Designing a minibinder against a Ligilactobacillus LXG domain protein

The target was an LXG domain-containing protein from Ligilactobacillus, possibly a single domain of it. Its site was a mostly helical surface, with a strip of hydrophobic side chains bordered by polar and charged ones.

Target sequence: MRRVNVNQYLGAINNVLDSTQKMSAKMDPYFNIFRSALNDDEEIEAEDYQATQVSFGEGVKQYQTNLTTLEKAQAPAQLIGVHRNLIAHYREFVKGCEAMNASIDYQDHQVDRKQFDAAEKAQETAMDKVNRSVQKIIRGLHLA

Starting binder, 63 residues: SETRREKISRKLSEARSLVLIAMVATDPSLAKEVAPLLRHEIEKLKAAGVDVEEAEKILRGME

Folding the sequences together gives this model.
Amino acid sequence: MRRVNVNQYLGAINNVLDSTQKMSAKMDPYFNIFRSALNDDEEIEAEDYQATQVSFGEGVKQYQTNLTTLEKAQAPAQLIGVHRNLIAHYREFVKGCEAMNASIDYQDHQVDRKQFDAAEKAQETAMDKVNRSVQKIIRGLHLA
Amino acid sequence: SETRREKISRKLSEARSLVLIAMVATDPSLAKEVAPLLRHEIEKLKAAGVDVEEAEKILRGME
């Protein structure tokens, strides 16, 4: 039935967004250490580099898994185009997270500020587009 | 003013809330369990300026 297929589709999107939300919350303390230190031109503790490497590594891996989930999800026929846009924008978000992680030299304890800042901006722009694509998907379902 | 990180979190939360509301509309067996939570989520979306017309129609149909 169409409602069963729609429910499975929405379930996949929910799982991705929930996973992204929970992982982002777990990463936030480490992001804030780096943002604060960059803003104030302060050094970051070796222990914080190590903990951030673990946290950001887990985050990127989870977001890559989430992208695969979106790519495998079966969208209703009338939403295939908007779903492809959702995939593309979530991929942009993942690439922004990968770029932020790559801006940190965990071995030499250095941060490329320009890359870190550009990566955060890319993540924000991508998430705005993800949000807008989700709104279009919900409107396109015509559930009432 | 809102930081970039806060905007990312808000946009993600808004999107997730919209999907959750739509999921319950397509599976009425969830409606009784989550209706108070859904009403709360809709009010958060309205306060954020998100268009909630479709979500409110869904919730009214459940009540």

Each variant added edits to the template, the best binder so far, and was compared with it. All structures and outcomes here were computed, and none was checked by experiment.

The first variant, T26Y with E54Q, left predicted affinity about the same. In the binder's first helix, Thr26 had hydrogen bonded to the target's Asn7 and rested on its Leu143. Tyrosine kept both partners and reached the target's Val6 and Leu141, while the binder's Gln54 made no lasting contact.

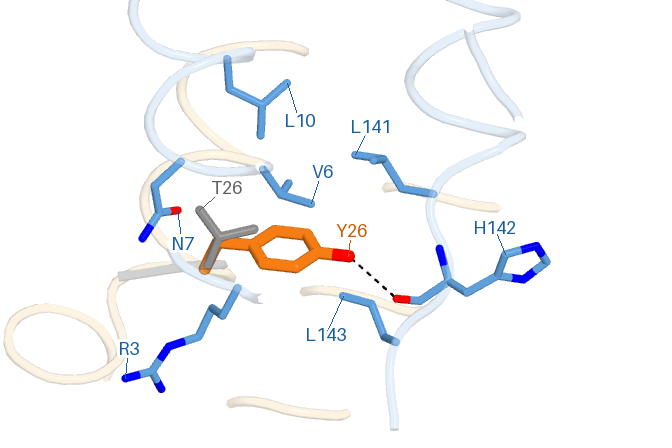
T26Y near the target's Val6, Asn7, Leu141 and Leu143, with the old side chain gray, the new one orange and target residues blue. Only one of the repeated predictions is pictured each time, with dashes for its possible hydrogen bonds; the description keeps to bonds found in a majority of the models.

With R4K and V19K, the binder was predicted to bind far worse. The model could not place it reliably. The binder's Val19 had nestled against the target's Leu10, Ile13 and Asn14, where burying a lysine's charge would probably be costly.

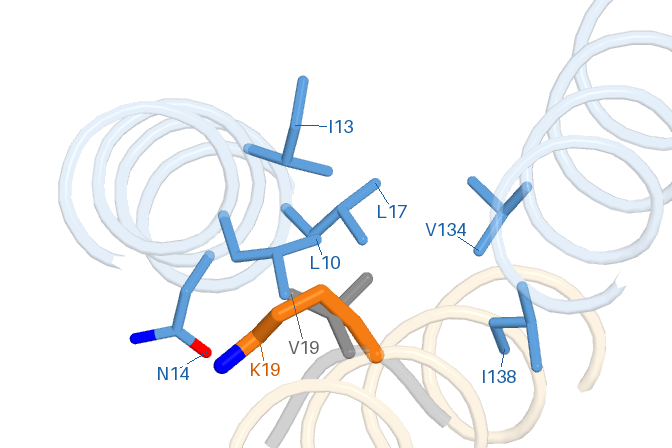
V19K beside the target's Leu10, Ile13 and Asn14.

R4Q and L12F lowered computed binding. Glutamine gave up the binder's Arg4 salt bridge to the target's Glu124. Phenylalanine kept leucine's neighbors on the target, Leu17, Thr20, Gln21 and Met127, and added Tyr90 and Phe93, but polar links elsewhere disappeared. The larger ring may have shifted the helix.

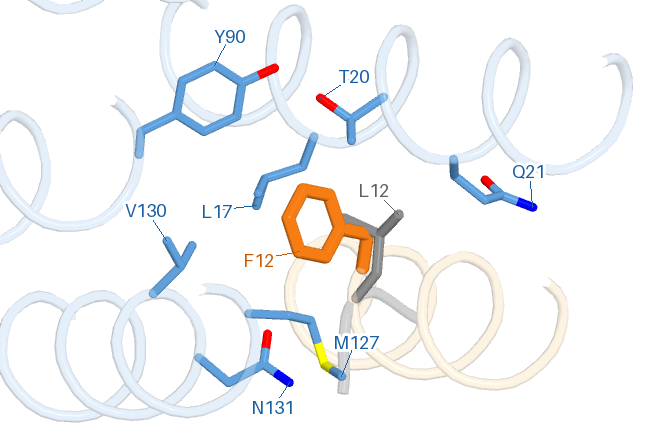
L12F among the target's Leu17, Thr20, Gln21, Tyr90 and Met127.

Combining E14D, M23Q and D51L made little difference to predicted affinity. The shorter Asp14 lost the hydrogen bond to the target's Asn131, and Leu51, in a binder loop, lost the salt bridge to its Arg139. Gln23 still lay against the target's Leu10 and Asn14. New packing by the binder's Ala22 may have compensated.

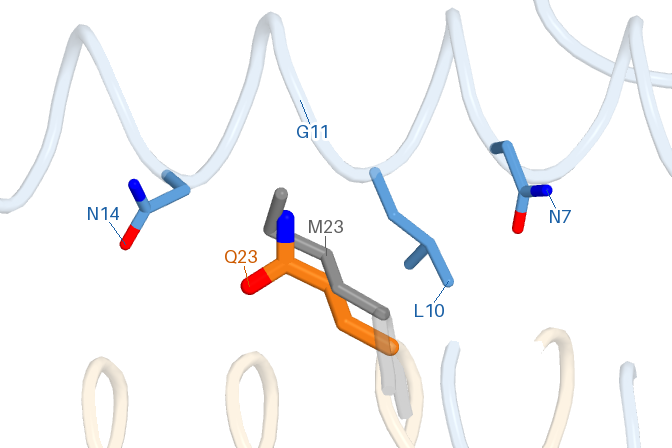
M23Q near the target's Leu10, Gly11 and Asn14.

R4N and T26I made the binder far more likely to bind, by the model. Asn4 stayed against the target's Glu120 and Glu124 without a salt bridge. Ile26 traded threonine's hydrogen bond for packing against the target's Arg3, Val6, Asn7 and Leu143, plausibly a good use of a branched hydrocarbon. The binder's Arg5 also switched its salt bridge from the target's Glu120 to Asp28. Neither edit was tested alone, and both entered the template.

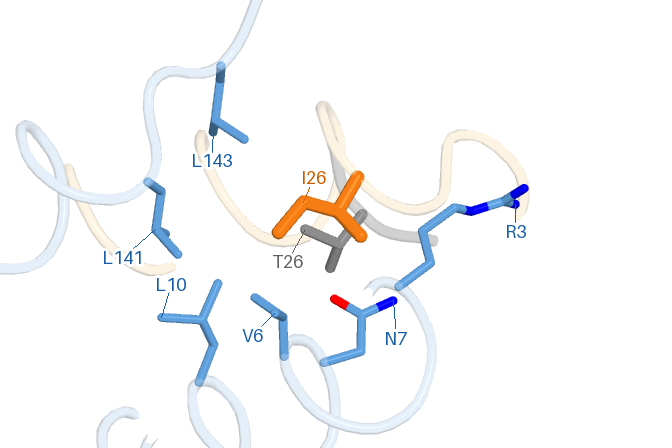
T26I beside the target's Arg3, Val6, Asn7 and Leu143.

Computed binding held level with R5G and A15I. Glycine abandoned the binder's Arg5 contacts, including hydrogen bonds to the target's Ser24 and Gln123 and the bridge to its Asp28. Ile15 extended alanine's contact with the target's Val134 to Leu17, Val130 and Asn131, so a gain may have offset a loss.

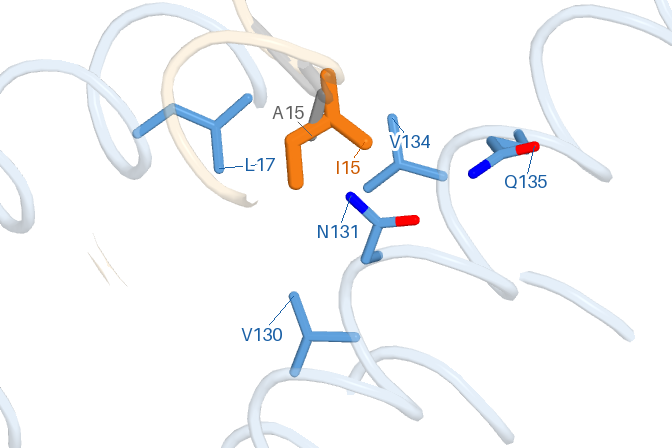
A15I among the target's Leu17, Val130, Asn131 and Val134.

For R5M with L12I, predicted affinity was much lower. Met5 lay against the target's Asp28 and Phe31 but could not reproduce arginine's polar bonds. Ile12 kept leucine's partners and added the target's Leu17, while the binder's Ser13 and Arg16 both lost hydrogen bonds to the target's Gln21.

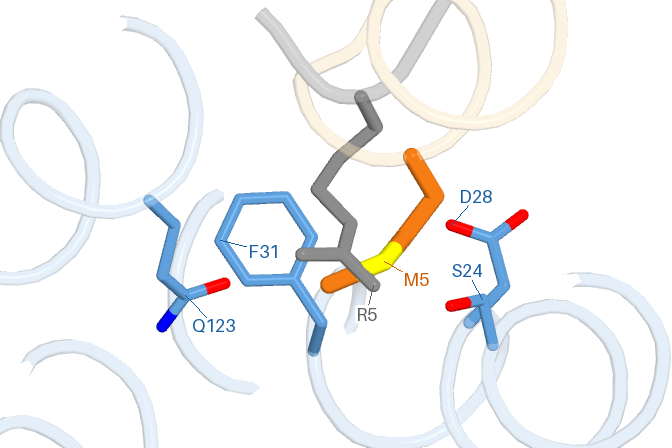
R5M near the target's Ser24, Asp28, Phe31 and Gln123.

The variant carrying E14S and L20F was predicted to bind worse. Ser14 did not keep glutamate's hydrogen bond to the target's Asn131, and Phe20 found no stable partner where leucine had only grazed the target. Aspartate had lost that same bond without apparent harm, so these contacts explained little.

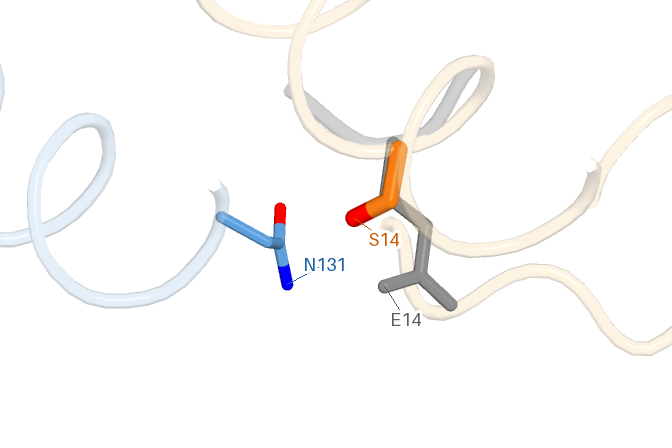
E14S beside the target's Asn131.

R5G, L12F and E14I together sent computed binding sharply down. Gly5 held the target's Asp28 only through its backbone, Phe12 reached the target's Val130, and Ile14 could not hydrogen bond to its Asn131. The binder's Asn4 and Lys7 left the target's Glu124, suggesting that the start of the helix had moved.

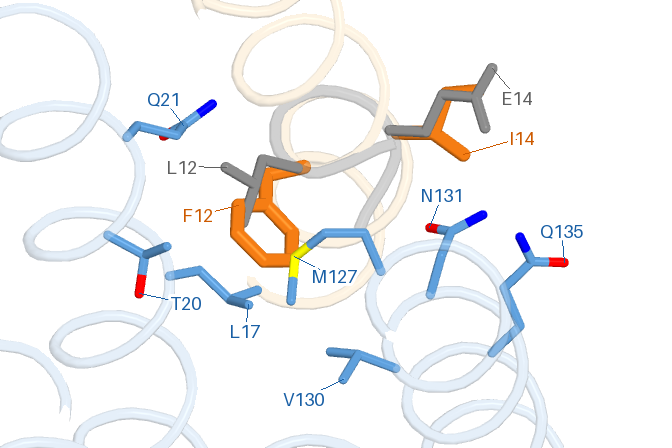
L12F and E14I near the target's Leu17, Met127, Val130 and Asn131.

R16A with V19I was far less likely to bind, by the model. The binder's Arg16 had formed a salt bridge with the target's Asp18 and hydrogen bonds with its Asn14 and Gln21. Alanine removed this network, which probably outweighed Ile19's added packing on the target's Ile13 and Val134.

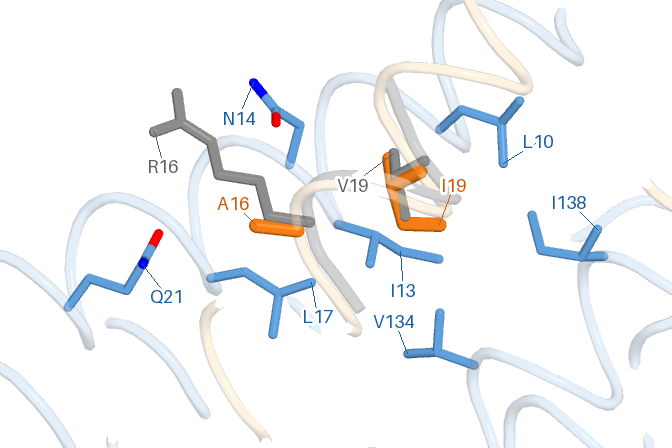
V19I and R16A near the target's Leu10, Ile13, Asn14, Gln21 and Val134.

Predicted affinity fell steeply with L12F, L20S and E41D. Phe12 again touched the target's Leu17, and Ser20 remained peripheral. On the binder's second helix, shortening Glu41 to aspartate cost a hydrogen bond to the target's Gln21. Phe12 had now appeared in three variants with lower computed binding, though never alone.

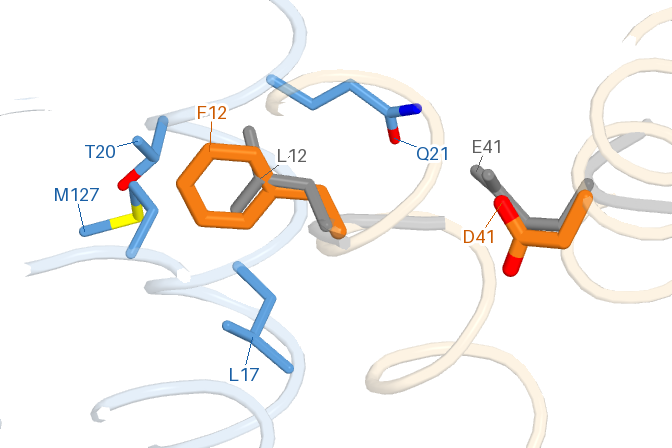
L12F and E41D near the target's Leu17, Thr20, Gln21 and Met127.

L12I paired with E41D was predicted to bind about as well as the template. Ile12 covered leucine's patch plus the target's Leu17, and Asp41 again only brushed its Gln21. Both edits therefore seemed tolerable, pointing suspicion toward the edits that had accompanied them earlier.

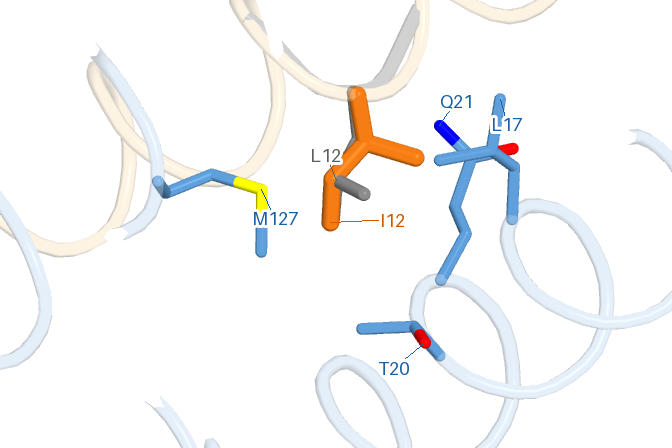
L12I among the target's Leu17, Thr20, Gln21 and Met127.

E14T, A15V and D27T brought a large drop in computed binding. Thr14 lost the hydrogen bond to the target's Asn131, Val15 added contact with its Leu17 and Asn131, and Thr27, in a binder loop, stayed marginal. The contacts gave no clear cause, although adjacent beta-branched residues can destabilize a helix.

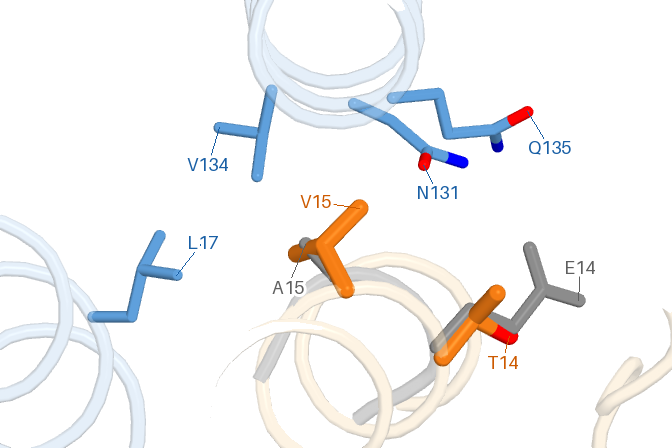
A15V and E14T beside the target's Leu17, Asn131, Val134 and Gln135.

With K11Q and L20I, predicted affinity was far lower. Gln11 replaced lysine's salt bridge to the target's Asp128 with hydrogen bonds, and Ile20, like leucine, scarcely reached the target. The binder's Ser13 and Glu41 also let go of the target's Gln21, so the damage may have been indirect.

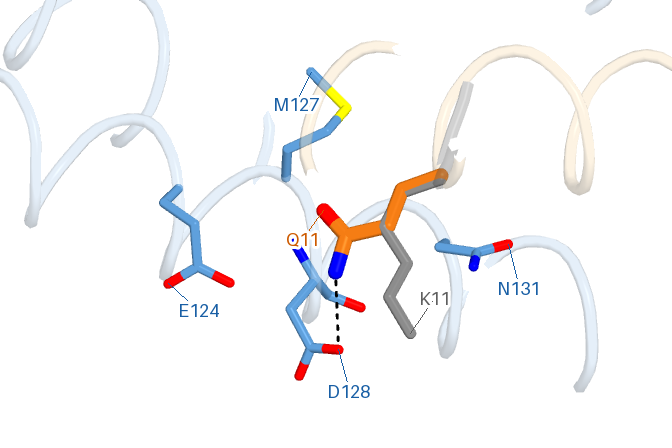
K11Q near the target's Met127, Asp128 and Asn131.

A variant with R5V, L20N and E41H was predicted to bind much worse. Val5 touched the target's Asp28 and Phe31 without arginine's polar bonds, His41 lost the target's Gln21, and Asn20 remained at the edge. Every replacement of the binder's Leu20 had accompanied a predicted decline, hinting that it supported the binder's own fold.

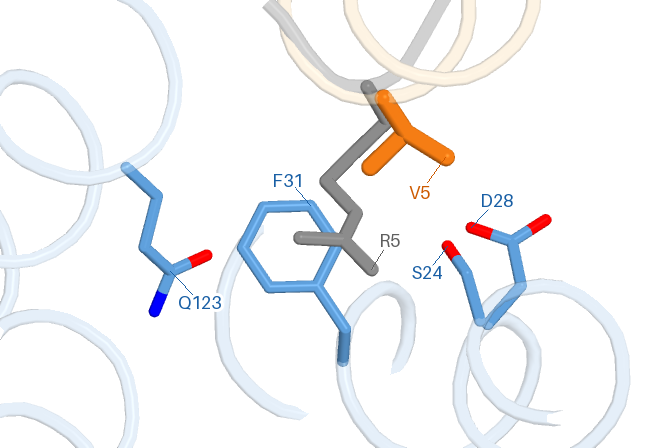
R5V near the target's Ser24, Asp28, Phe31 and Gln123.

Computed binding went down heavily with A22W and D27Y. Trp22 extended alanine's contact with the target's Ile138 to Leu141 and His142, while Tyr27 only skimmed its Asn7. The binder's Ile26 lost the target's Leu143, so the bulky indole may have pried this end away.

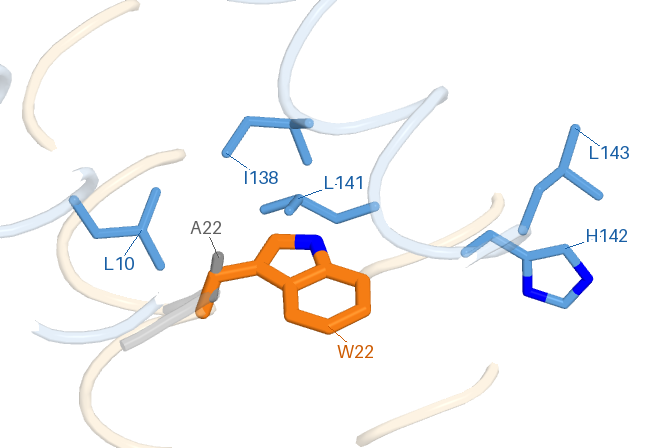
A22W beside the target's Ile138, Leu141, His142 and Leu143.

N4R, K11S and L18A raised predicted affinity. The restored Arg4 regained its salt bridge with the target's Glu124. Ser11 gave up the bridge to the target's Asp128 and touched its Met127, while Ala18 withdrew from its Gln135. Smaller side chains may have let the helix settle closer, since the binder's Glu14 and Ala15 gained backbone hydrogen bonds to the target's Gln135 and Asn131, respectively. All three edits were kept.

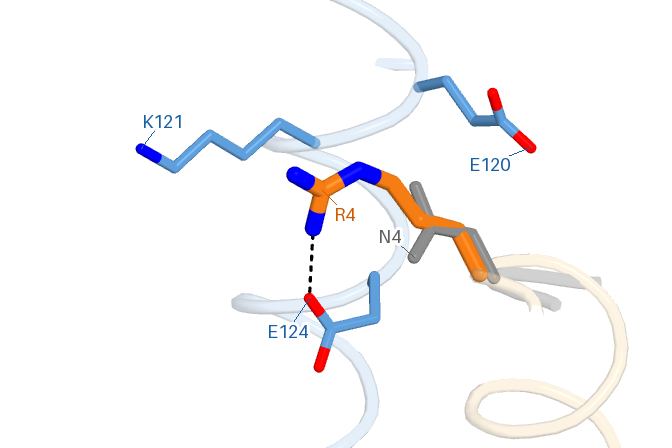
N4R beside the target's Glu120, Lys121 and Glu124.

This last template was the best design, predicted to bind far better than the start, with a confidently modelled interface. Its net edits were K11S, L18A and T26I.

Final sequence: SETRREKISRSLSEARSAVLIAMVAIDPSLAKEVAPLLRHEIEKLKAAGVDVEEAEKILRGME

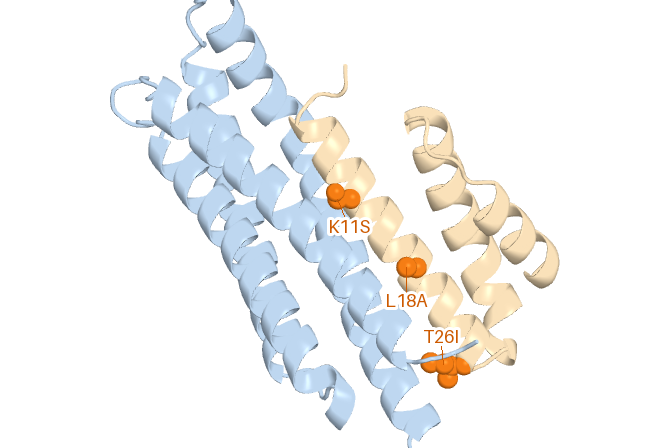
The final complex, with the target pale blue, the binder pale orange and side chains that differ from the start as orange spheres.

The predictions favored a helix laying moderate-sized hydrophobic side chains along this target. The binder's Ile8 and Leu12 covered the target's Met127, Ala15 met its Val134, Val19 and Met23 its Leu10, Ala22 its Ile138, and Ile26 its Val6 and Leu143. Isoleucine appeared acceptable at binder positions 12 and 15, and the best design had small residues at 11 and 18.

Along the borders, the model favored long polar side chains: the binder's Arg16 facing the target's Asn14, Asp18 and Gln21, and its Arg4 and Arg5 facing the acidic Glu124 and Glu120. Arg4 and Arg5 could each be replaced in some combinations, as could the binder's Glu14.

The predictions argued against a charge at binder position 19, large aromatics at 12 or 22, removing Arg16, and replacing Leu20 or Asp27, though each was tested only alongside other edits. Extra contact at one position often failed to raise computed binding when contacts elsewhere along the helix were lost.